# Shaping a minibinder for the 10 kDa chaperonin

The target is the 10 kDa chaperonin from Actinomycetota.

Target sequence: MLRPLFDQVVIKELEPDRMRKSGLLVPQGTHDLPPNEGIVLAVGDGPPDLPDFKMPVAPGDHVVFPRSAGVWVEIEDERLLVCRVREILGIIEPVRPPDEDAG

Starting binder sequence: GLSREEQFERFLRMLPKETRDKFRRLLGLEPEGDEEEFRRFMRRAFERFMRKGGEPYEEVKDDPEKRRRFHMRALAAMVEELERVLRERRQ

The two are predicted to dock like this:
């Protein structure tokens, strides 16, 4: 299994609704493609020469990252993203659930 | 050794409460509620984890490197199960 070094982070992407896992490609207009979202699986220890450095994300965090972030790897039938923490745009903070009819 | 049920309980406990609550929110569940539904989700994630060759927590708990690998594999299994649940809700 992959162990991220330094300031790297391993992310499991959540499949967006528009990109089906069923093997069917769903064409979408390019006007509103969202950034990718994922769950952090692992976090590096930070730079080894900066012992007080604290990684700003933790396993289980729900994060947003651009499509151009990092490198995709496939390990044990898992497609994982490895990127530097600076490439993560933000953490989706817990909020009250929206009504089920939000769409 | 531990029974399968005891292994599941250790799998469930290996996550901090904050992480479990994050998954509850992703599932549309209340942070401290819906215990039976959350346990069913965790059970399916545990079964997925074991099918992929995950080692029981008792075999890894004393080795920091193996614990980290356990946690990453467990979270990956939970994400896959989350995706399955969300996909089914859309149909």
């Amino acid at each position: 299994m992959l162990r991220p070094l330094f300031d790297q982070v391993v992310i499991k992407e959540l499949e967006p609704d528009r990109m089906r896992k069923s093997g069917l490609l769903v064409p979408q207009g390019t006007h509103d493609l969202p950034p990718n979202e994922g769950i952090v699986l692992a976090v590096g220890d930070g730079p080894p020469d900066l012992p007080d450095f604290k990684m700003p994300v933790a396993p289980g965090d729900h994060v947003v990252f651009p499509r151009s972030a990092g490198v995709w790897v496939e390990i044990e039938d898992e497609r994982l993203l490895v990127c530097r923490v600076r490439e993560i745009l933000g953490i989706i903070e817990p909020v009250r659930p929206p009504d089920e009819d939000a769409g | 050794g531990l029974s399968r049920e005891e292994q599941f309980e250790r799998f469930l406990r290996m996550l901090p409460k904050e992480t479990r609550d994050k998954f509850r929110r992703l599932l549309g569940l209340e942070p401290e509620g819906d215990e039976e539904e959350f346990r069913r989700f965790m059970r399916r994630a545990f079964e997925r984890f074991m099918r992929k060759g995950g080692e029981p927590y008792e075999e890894v708990k004393d080795d920091p490197e193996k614990r980290r690998r356990f946690h990453m594999r467990a979270l990956a299994a939970m994400v896959e199960e989350l995706e399955r649940v969300l996909r089914e809700r859309r149909q």

Every structure and every effect on binding described here comes from computation, and none has been measured in an experiment.

## Helix 5 and the target stretch from K12 to D17

Step 1. Binder R87, on helix 5, has no lasting contact with the target. What follows from R to F at position 87?

Prediction: The design ranks about the same, and the starting sequence remains the current lead. F87 finds no steady partner either, which probably explains the indifference. Elsewhere, binder M72 loses touch with target A42.

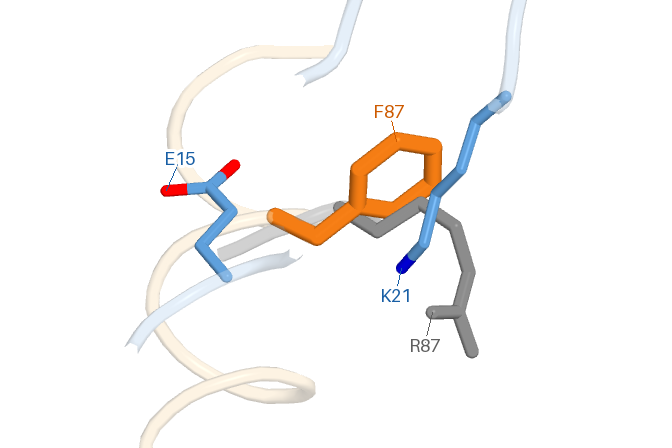
R to F at position 87 near target E15 and K21, with the old side chain gray, the new one orange and target residues blue. Here and below, any dashes link polar atoms that lie close in one sampled model; a bond that most other predictions lack is treated as absent in the text.

Step 2. Binder R90, at the end of helix 5, rests against target D17 and forms a salt bridge with it. How does R to F at position 90 fare?

Prediction: The modelled interface deteriorates, and the replacement is dropped. The binder can no longer be placed reliably. A phenyl ring offers a carboxylate neither a positive charge nor a hydrogen bond, so D17 may need a more polar partner.

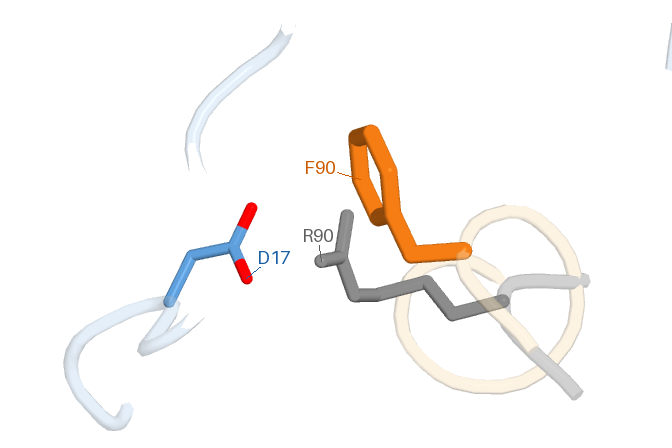
R to F at position 90, with target D17.

Step 3. Binder L82, on helix 5, only grazes target L14. Does L to I at position 82 matter?

Prediction: The variant is expected to be a much weaker binder, and L82 stays. Its placement is uncertain. Isoleucine branches closer to the backbone and may fit differently, but so light a contact does not explain so large a loss.

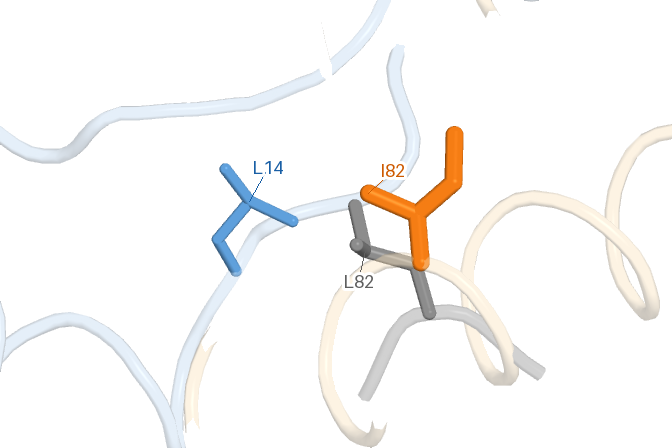
L to I at position 82, with target L14.

Step 4. Binder V79, on helix 5, nestles against K12 and I39 in the target's strands. What does V to D at position 79 do?

Prediction: It is predicted to destabilize the complex severely, leaving no dependable binding arrangement, and is not kept. Although K12 is positive, the valine probably sits among hydrocarbon groups, where an aspartate would pay heavily for shedding its water.

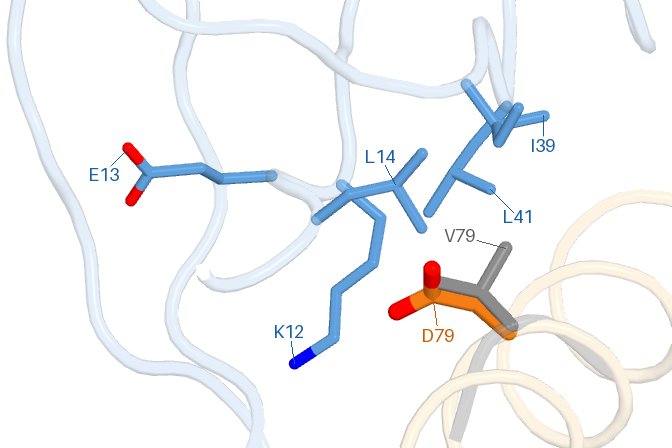
V to D at position 79, laid onto the earlier design's pose, with target K12, E13, L14, I39 and L41.

## Target L41 and the surrounding loops

Step 5. Binder R25 on helix 2 touches target P94, binder K52 on helix 3 forms a salt bridge with target E78, and binder A76 on helix 5 brushes target L41 and E78. What comes of combining R to T at position 25, K to R at position 52 and A to K at position 76?

Prediction: The combination ranks worse and is set aside. Its new contacts are too uncertain to read. A long lysine may crowd the space that alanine occupies, but no single replacement can be blamed.

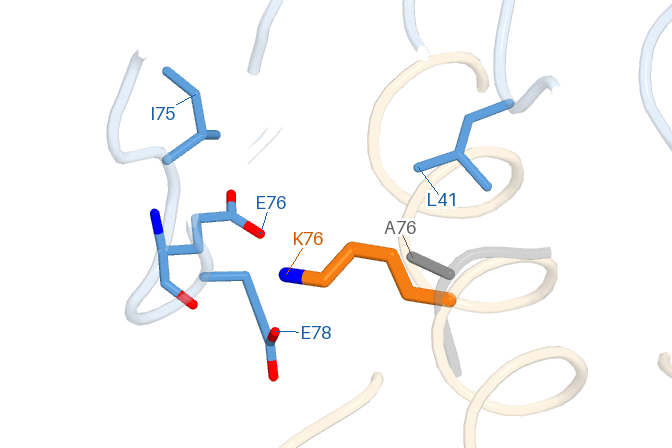
A to K at position 76, with target L41, I75, E76 and E78.

Step 6. Binder E83, on helix 5, lies against target L14 and hydrogen bonds to the backbone of target E15, close to that residue's negative charge. How does the complex respond to E to Y at position 83?

Prediction: The modelled interface deteriorates sharply, so E83 is retained. No trustworthy pose emerges. The backbone hydrogen bond may be worth more than relief from charge repulsion, and a bulky tyrosine is unlikely to reproduce its geometry.

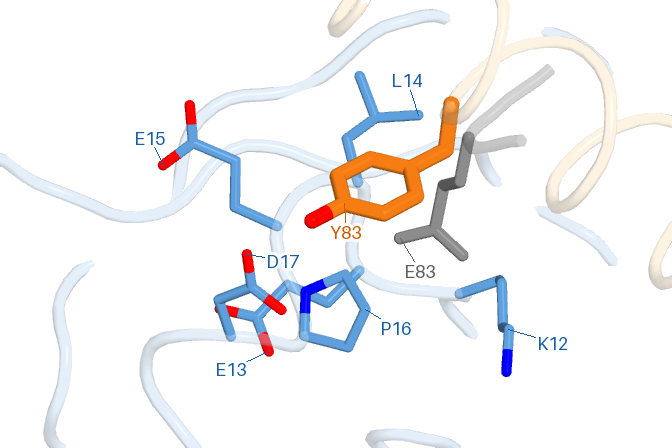
E to Y at position 83, with target residues K12 through D17.

Step 7. Binder L75, on helix 5, makes a hydrophobic contact with target L41. What is the effect of L to F at position 75?

Prediction: The design ranks far worse, and the current lead is unchanged. Where the binder sits becomes unclear. Both residues are hydrophobic, so the likely problem is shape, with a broad, rigid ring in a space suited to a smaller aliphatic chain.

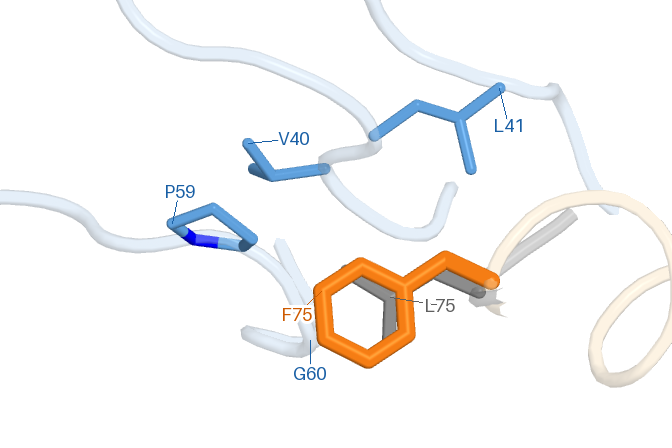
L to F at position 75, with target V40, L41, P59 and G60.

Step 8. Binder M72, on helix 5, reaches across target M1, L2, V10, L41 and A42. What happens with M to I at position 72?

Prediction: The modelled interface improves, and this variant becomes the current lead. I72 keeps only the contact with A42, so the contacts do not explain the gain. One possibility is that a less flexible side chain gives up less freedom on binding.

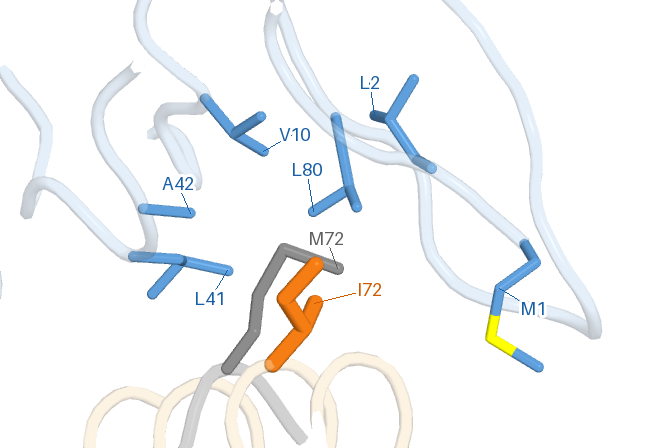
M to I at position 72, with target M1, L2, V10, L41, A42 and L80.

Step 9. Along binder helix 5, I72 touches target A42, L86 has no steady partner, and R90 pairs with target D17. What results from I to M at position 72, L to R at position 86 and R to Y at position 90 together?

Prediction: This design is expected to be a stronger binder, and all three replacements pass into the current lead. M72 recovers its broad hydrophobic patch, R86 skims target L14, and Y90 lies against D17 without the salt bridge. Elsewhere, binder L75 gains contact with target P59, and binder E80 forms a salt bridge with target K12. Since methionine on its own ranks below isoleucine, the gain probably involves position 86, position 90 or both, though their shares cannot be separated.

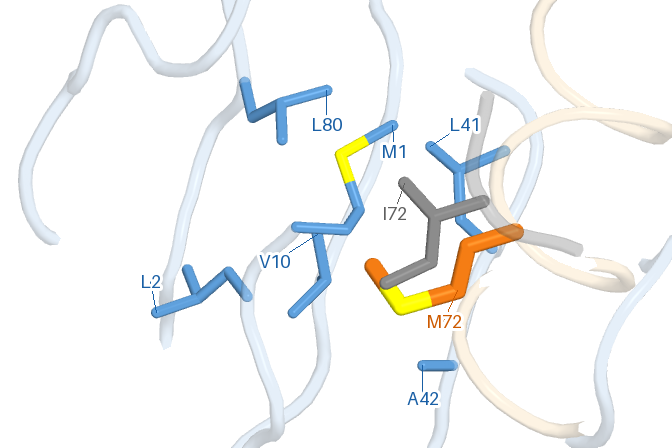
I to M at position 72, with target M1, L2, V10, L41, A42 and L80.

## Helix 5 beside target E76, K12 and D17

Step 10. On helix 5, binder R73 touches target M1 and forms a salt bridge with target E76, while binder E80 pairs with target K12 near the like charge of target E78. The binder's terminal Q91 has no regular partner. What about R to Y at position 73, E to L at position 80 and Q to K at position 91?

Prediction: Together they are predicted to destabilize the complex greatly, and none is kept. Y73 hydrogen bonds to E76, L80 still leans on K12, and K91 stays free, while binder M72 loses target A42. The loss of the salt bridges is a plausible cause, but this step isolates neither.

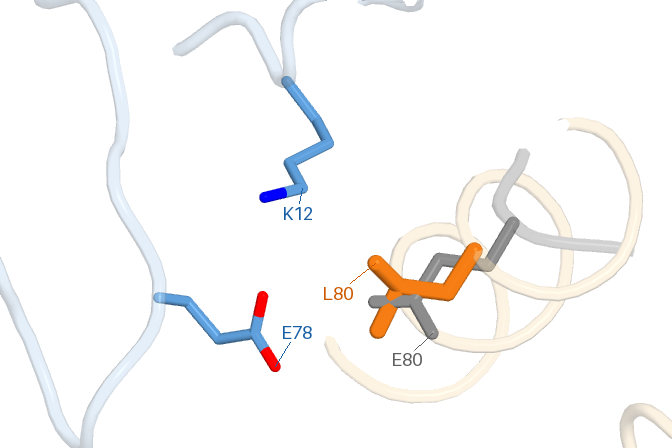
E to L at position 80, with target K12 and E78.

Step 11. Binder Y90 lies against D17 in a target loop. Where does Y to N at position 90 leave the design?

Prediction: Its rank is essentially unchanged, and Y90 stays. N90 hydrogen bonds to D17. Arginine, tyrosine and asparagine can all donate a hydrogen bond, which may set them apart from phenylalanine, although that residue appears only in a design without R86.

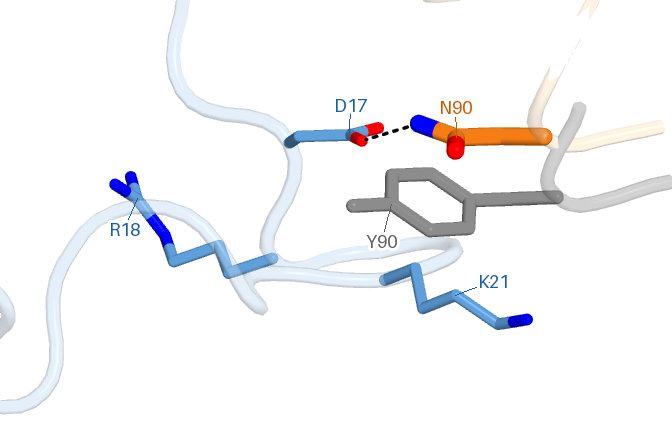
Y to N at position 90, with target D17, R18 and K21.

Step 12. Binder V79 still sits against target K12 and I39. How does a longer hydrophobic chain fare, with V to M at position 79?

Prediction: A far weaker binder is expected, with no well-defined pose, so V79 remains. With both aspartate and methionine faring badly, the site seems to need a compact shape as well as a nonpolar surface.

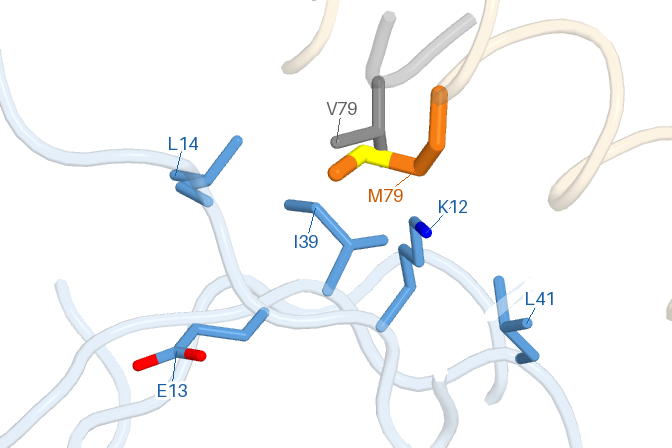
V to M at position 79, with target K12, E13, L14, I39 and L41.

## Helices 2 and 3 alongside helix 5

Step 13. Binder M42, on helix 3, makes no persistent contact with the target. What does trimming it do, with M to A at position 42?

Prediction: The modelled interface holds about level, and the current lead keeps M42. The alanine does not engage the target either, so this side chain probably contributes little to the interface.

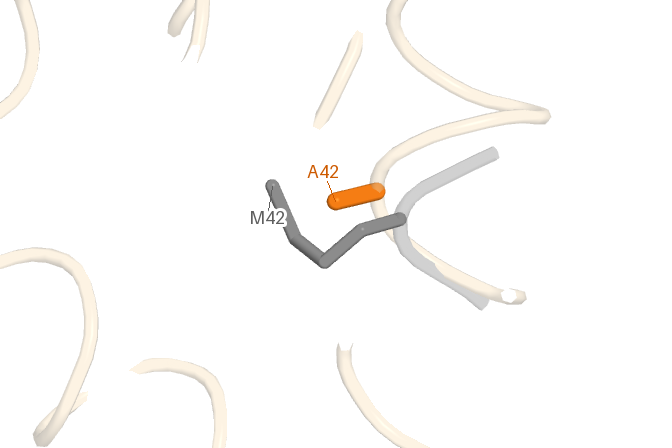
M to A at position 42, with no target residue close enough to be drawn.

Step 14. Binder F23, on helix 2, presses against target I39. What follows from F to L at position 23?

Prediction: The variant ranks far worse and is discarded. L23 has no stable contact with the target. Leucine apparently lacks the reach or breadth of the ring, and so leaves I39 less well covered.

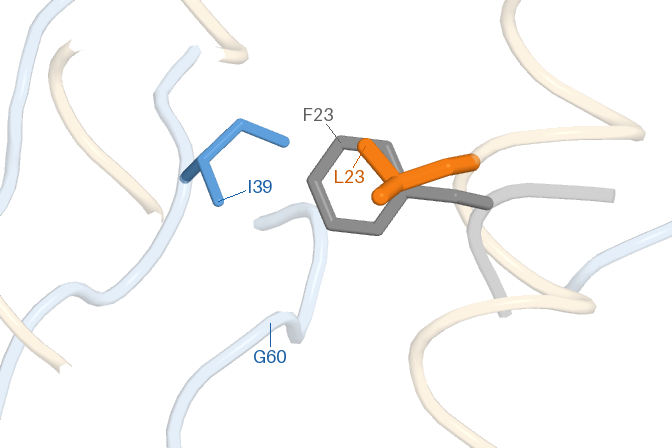
F to L at position 23, with target I39 and G60.

Step 15. In the current lead, binder R25 on helix 2 makes only glancing contact with target V95. Does R to K at position 25 change the picture?

Prediction: Binding is expected to be about as strong, and R25 is retained. K25 rests on target P94, and binder Y90 picks up target R18. These extra contacts bring no clear gain, perhaps because they lie at the edges of the interface.

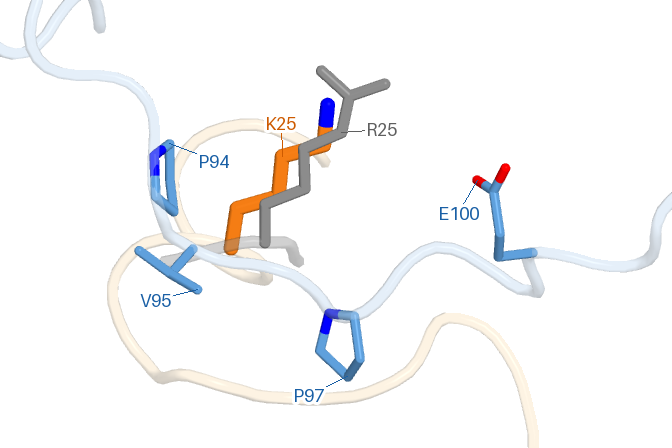
R to K at position 25, with target P94, V95, P97 and E100.

Step 16. Back on helix 5, binder R73 touches target M1 and pairs its charge with target E76. What is the result of R to Q at position 73?

Prediction: The predicted stability of the complex hardly moves, and the current lead stands. Q73 keeps the M1 contact without the salt bridge, and binder Y90 loses its contact with target D17. The bridge to E76 therefore looks dispensable, which suggests that the loss in step 10 owes more to something else, such as removing E80 or introducing Y73.

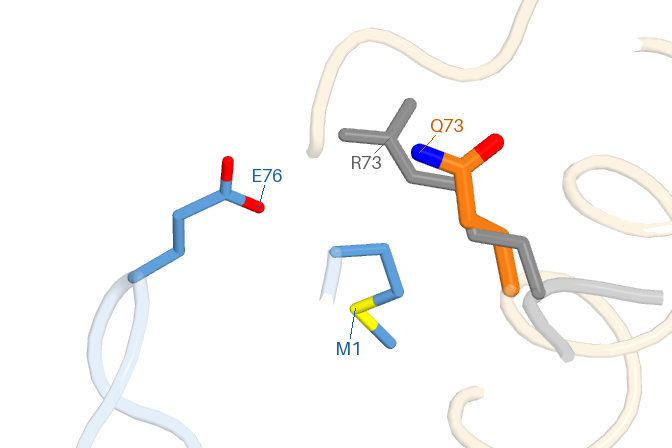
R to Q at position 73, with target M1 and E76.

Step 17. Binder L75 now contacts both L41 and P59 of the target. How does L to I at position 75 turn out?

Prediction: The replacement is predicted to stabilize the complex and joins the current lead. I75 touches the same residues, while binder Y90 gains contact with target R18. The partners at position 75 do not explain the gain, but isoleucine may fit more snugly in a space that seems too tight for phenylalanine.

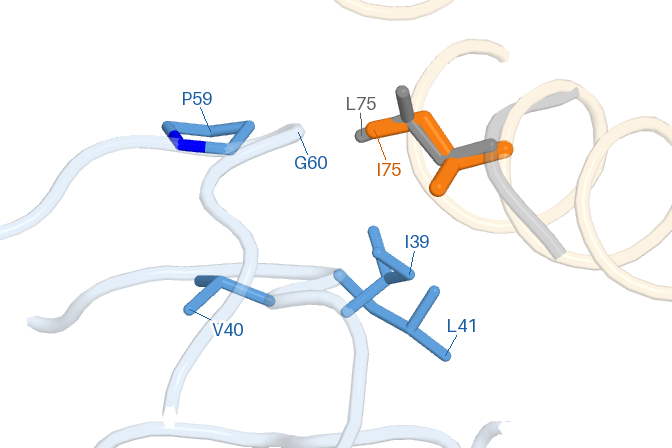
L to I at position 75, with target I39, V40, L41, P59 and G60.

Step 18. Binder L15, in a loop, has no steady target contact. On helix 2, binder T19 just reaches target P59, and binder L26 lies against target H62. What happens with L to Y at position 15, T to V at position 19 and L to A at position 26?

Prediction: The modelled interface deteriorates severely, and the replacements are dropped. The binder's position cannot be established. Alanine may be too short to reach H62, though either of the other changes could also disturb the fold or the fit.

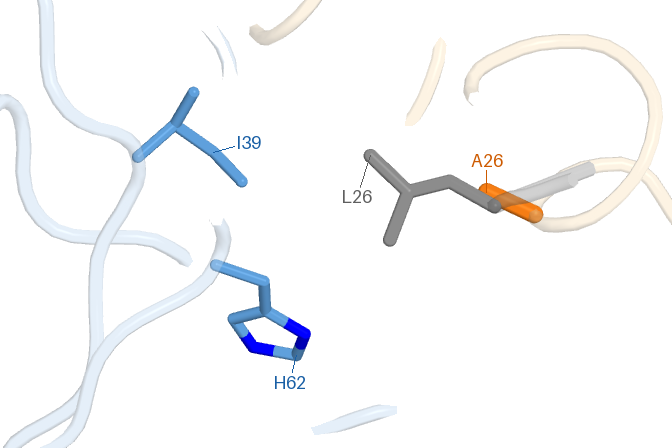
L to A at position 26, laid onto the earlier design's pose, with target I39 and H62.

## The whole interface

The best design is the one from step 17, which ranks far better than the start and has a confidently predicted interface. It carries L to I at position 75, L to R at position 86 and R to Y at position 90.

Final binder sequence: GLSREEQFERFLRMLPKETRDKFRRLLGLEPEGDEEEFRRFMRRAFERFMRKGGEPYEEVKDDPEKRRRFHMRAIAAMVEELERVRRERYQ

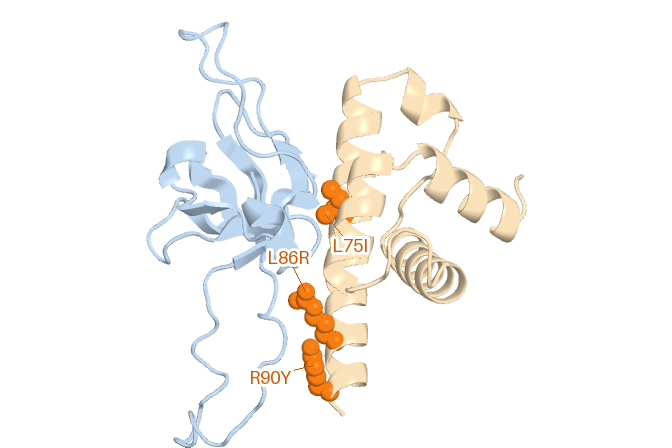
The final complex, with the target pale blue, the binder pale orange and the side chains that differ from the start as orange spheres.

What does this target want from a binder? The predictions favor a closely fitted hydrophobic face on helix 5, with isoleucine at 75 against target L41 and P59, a compact valine at 79 against target K12 and I39, and leucine at 82 against target L14. Position 72 accepts methionine or isoleucine beside target A42. From helix 2, an aromatic F23 is favored over target I39. Keeping A76 small and L26 large also looks prudent, though that evidence comes only from combined replacements.

Around this core, the predictions favor polar partners for the target's backbone and charges. Binder E83 holds the backbone of target E15, and binder E80 pairs with target K12. In the final model, target D17 takes a salt bridge from binder R86 and a hydrogen bond from binder Y90, a position where asparagine appears to serve about as well. Binder K22 and K52 form salt bridges with target D61 and E78 respectively, but no step isolates their value. Binder positions 25, 42, 73 and 87 each tolerate the replacement tried there alone.

The predictions argue against a negative charge or a longer chain at 79, an aromatic ring at 75 or 83, a smaller side chain at 23 and a purely nonpolar ring at 90. They also call for judging conservative replacements site by site, since the same change from leucine to isoleucine improves the modelled interface at 75 and greatly worsens it at 82.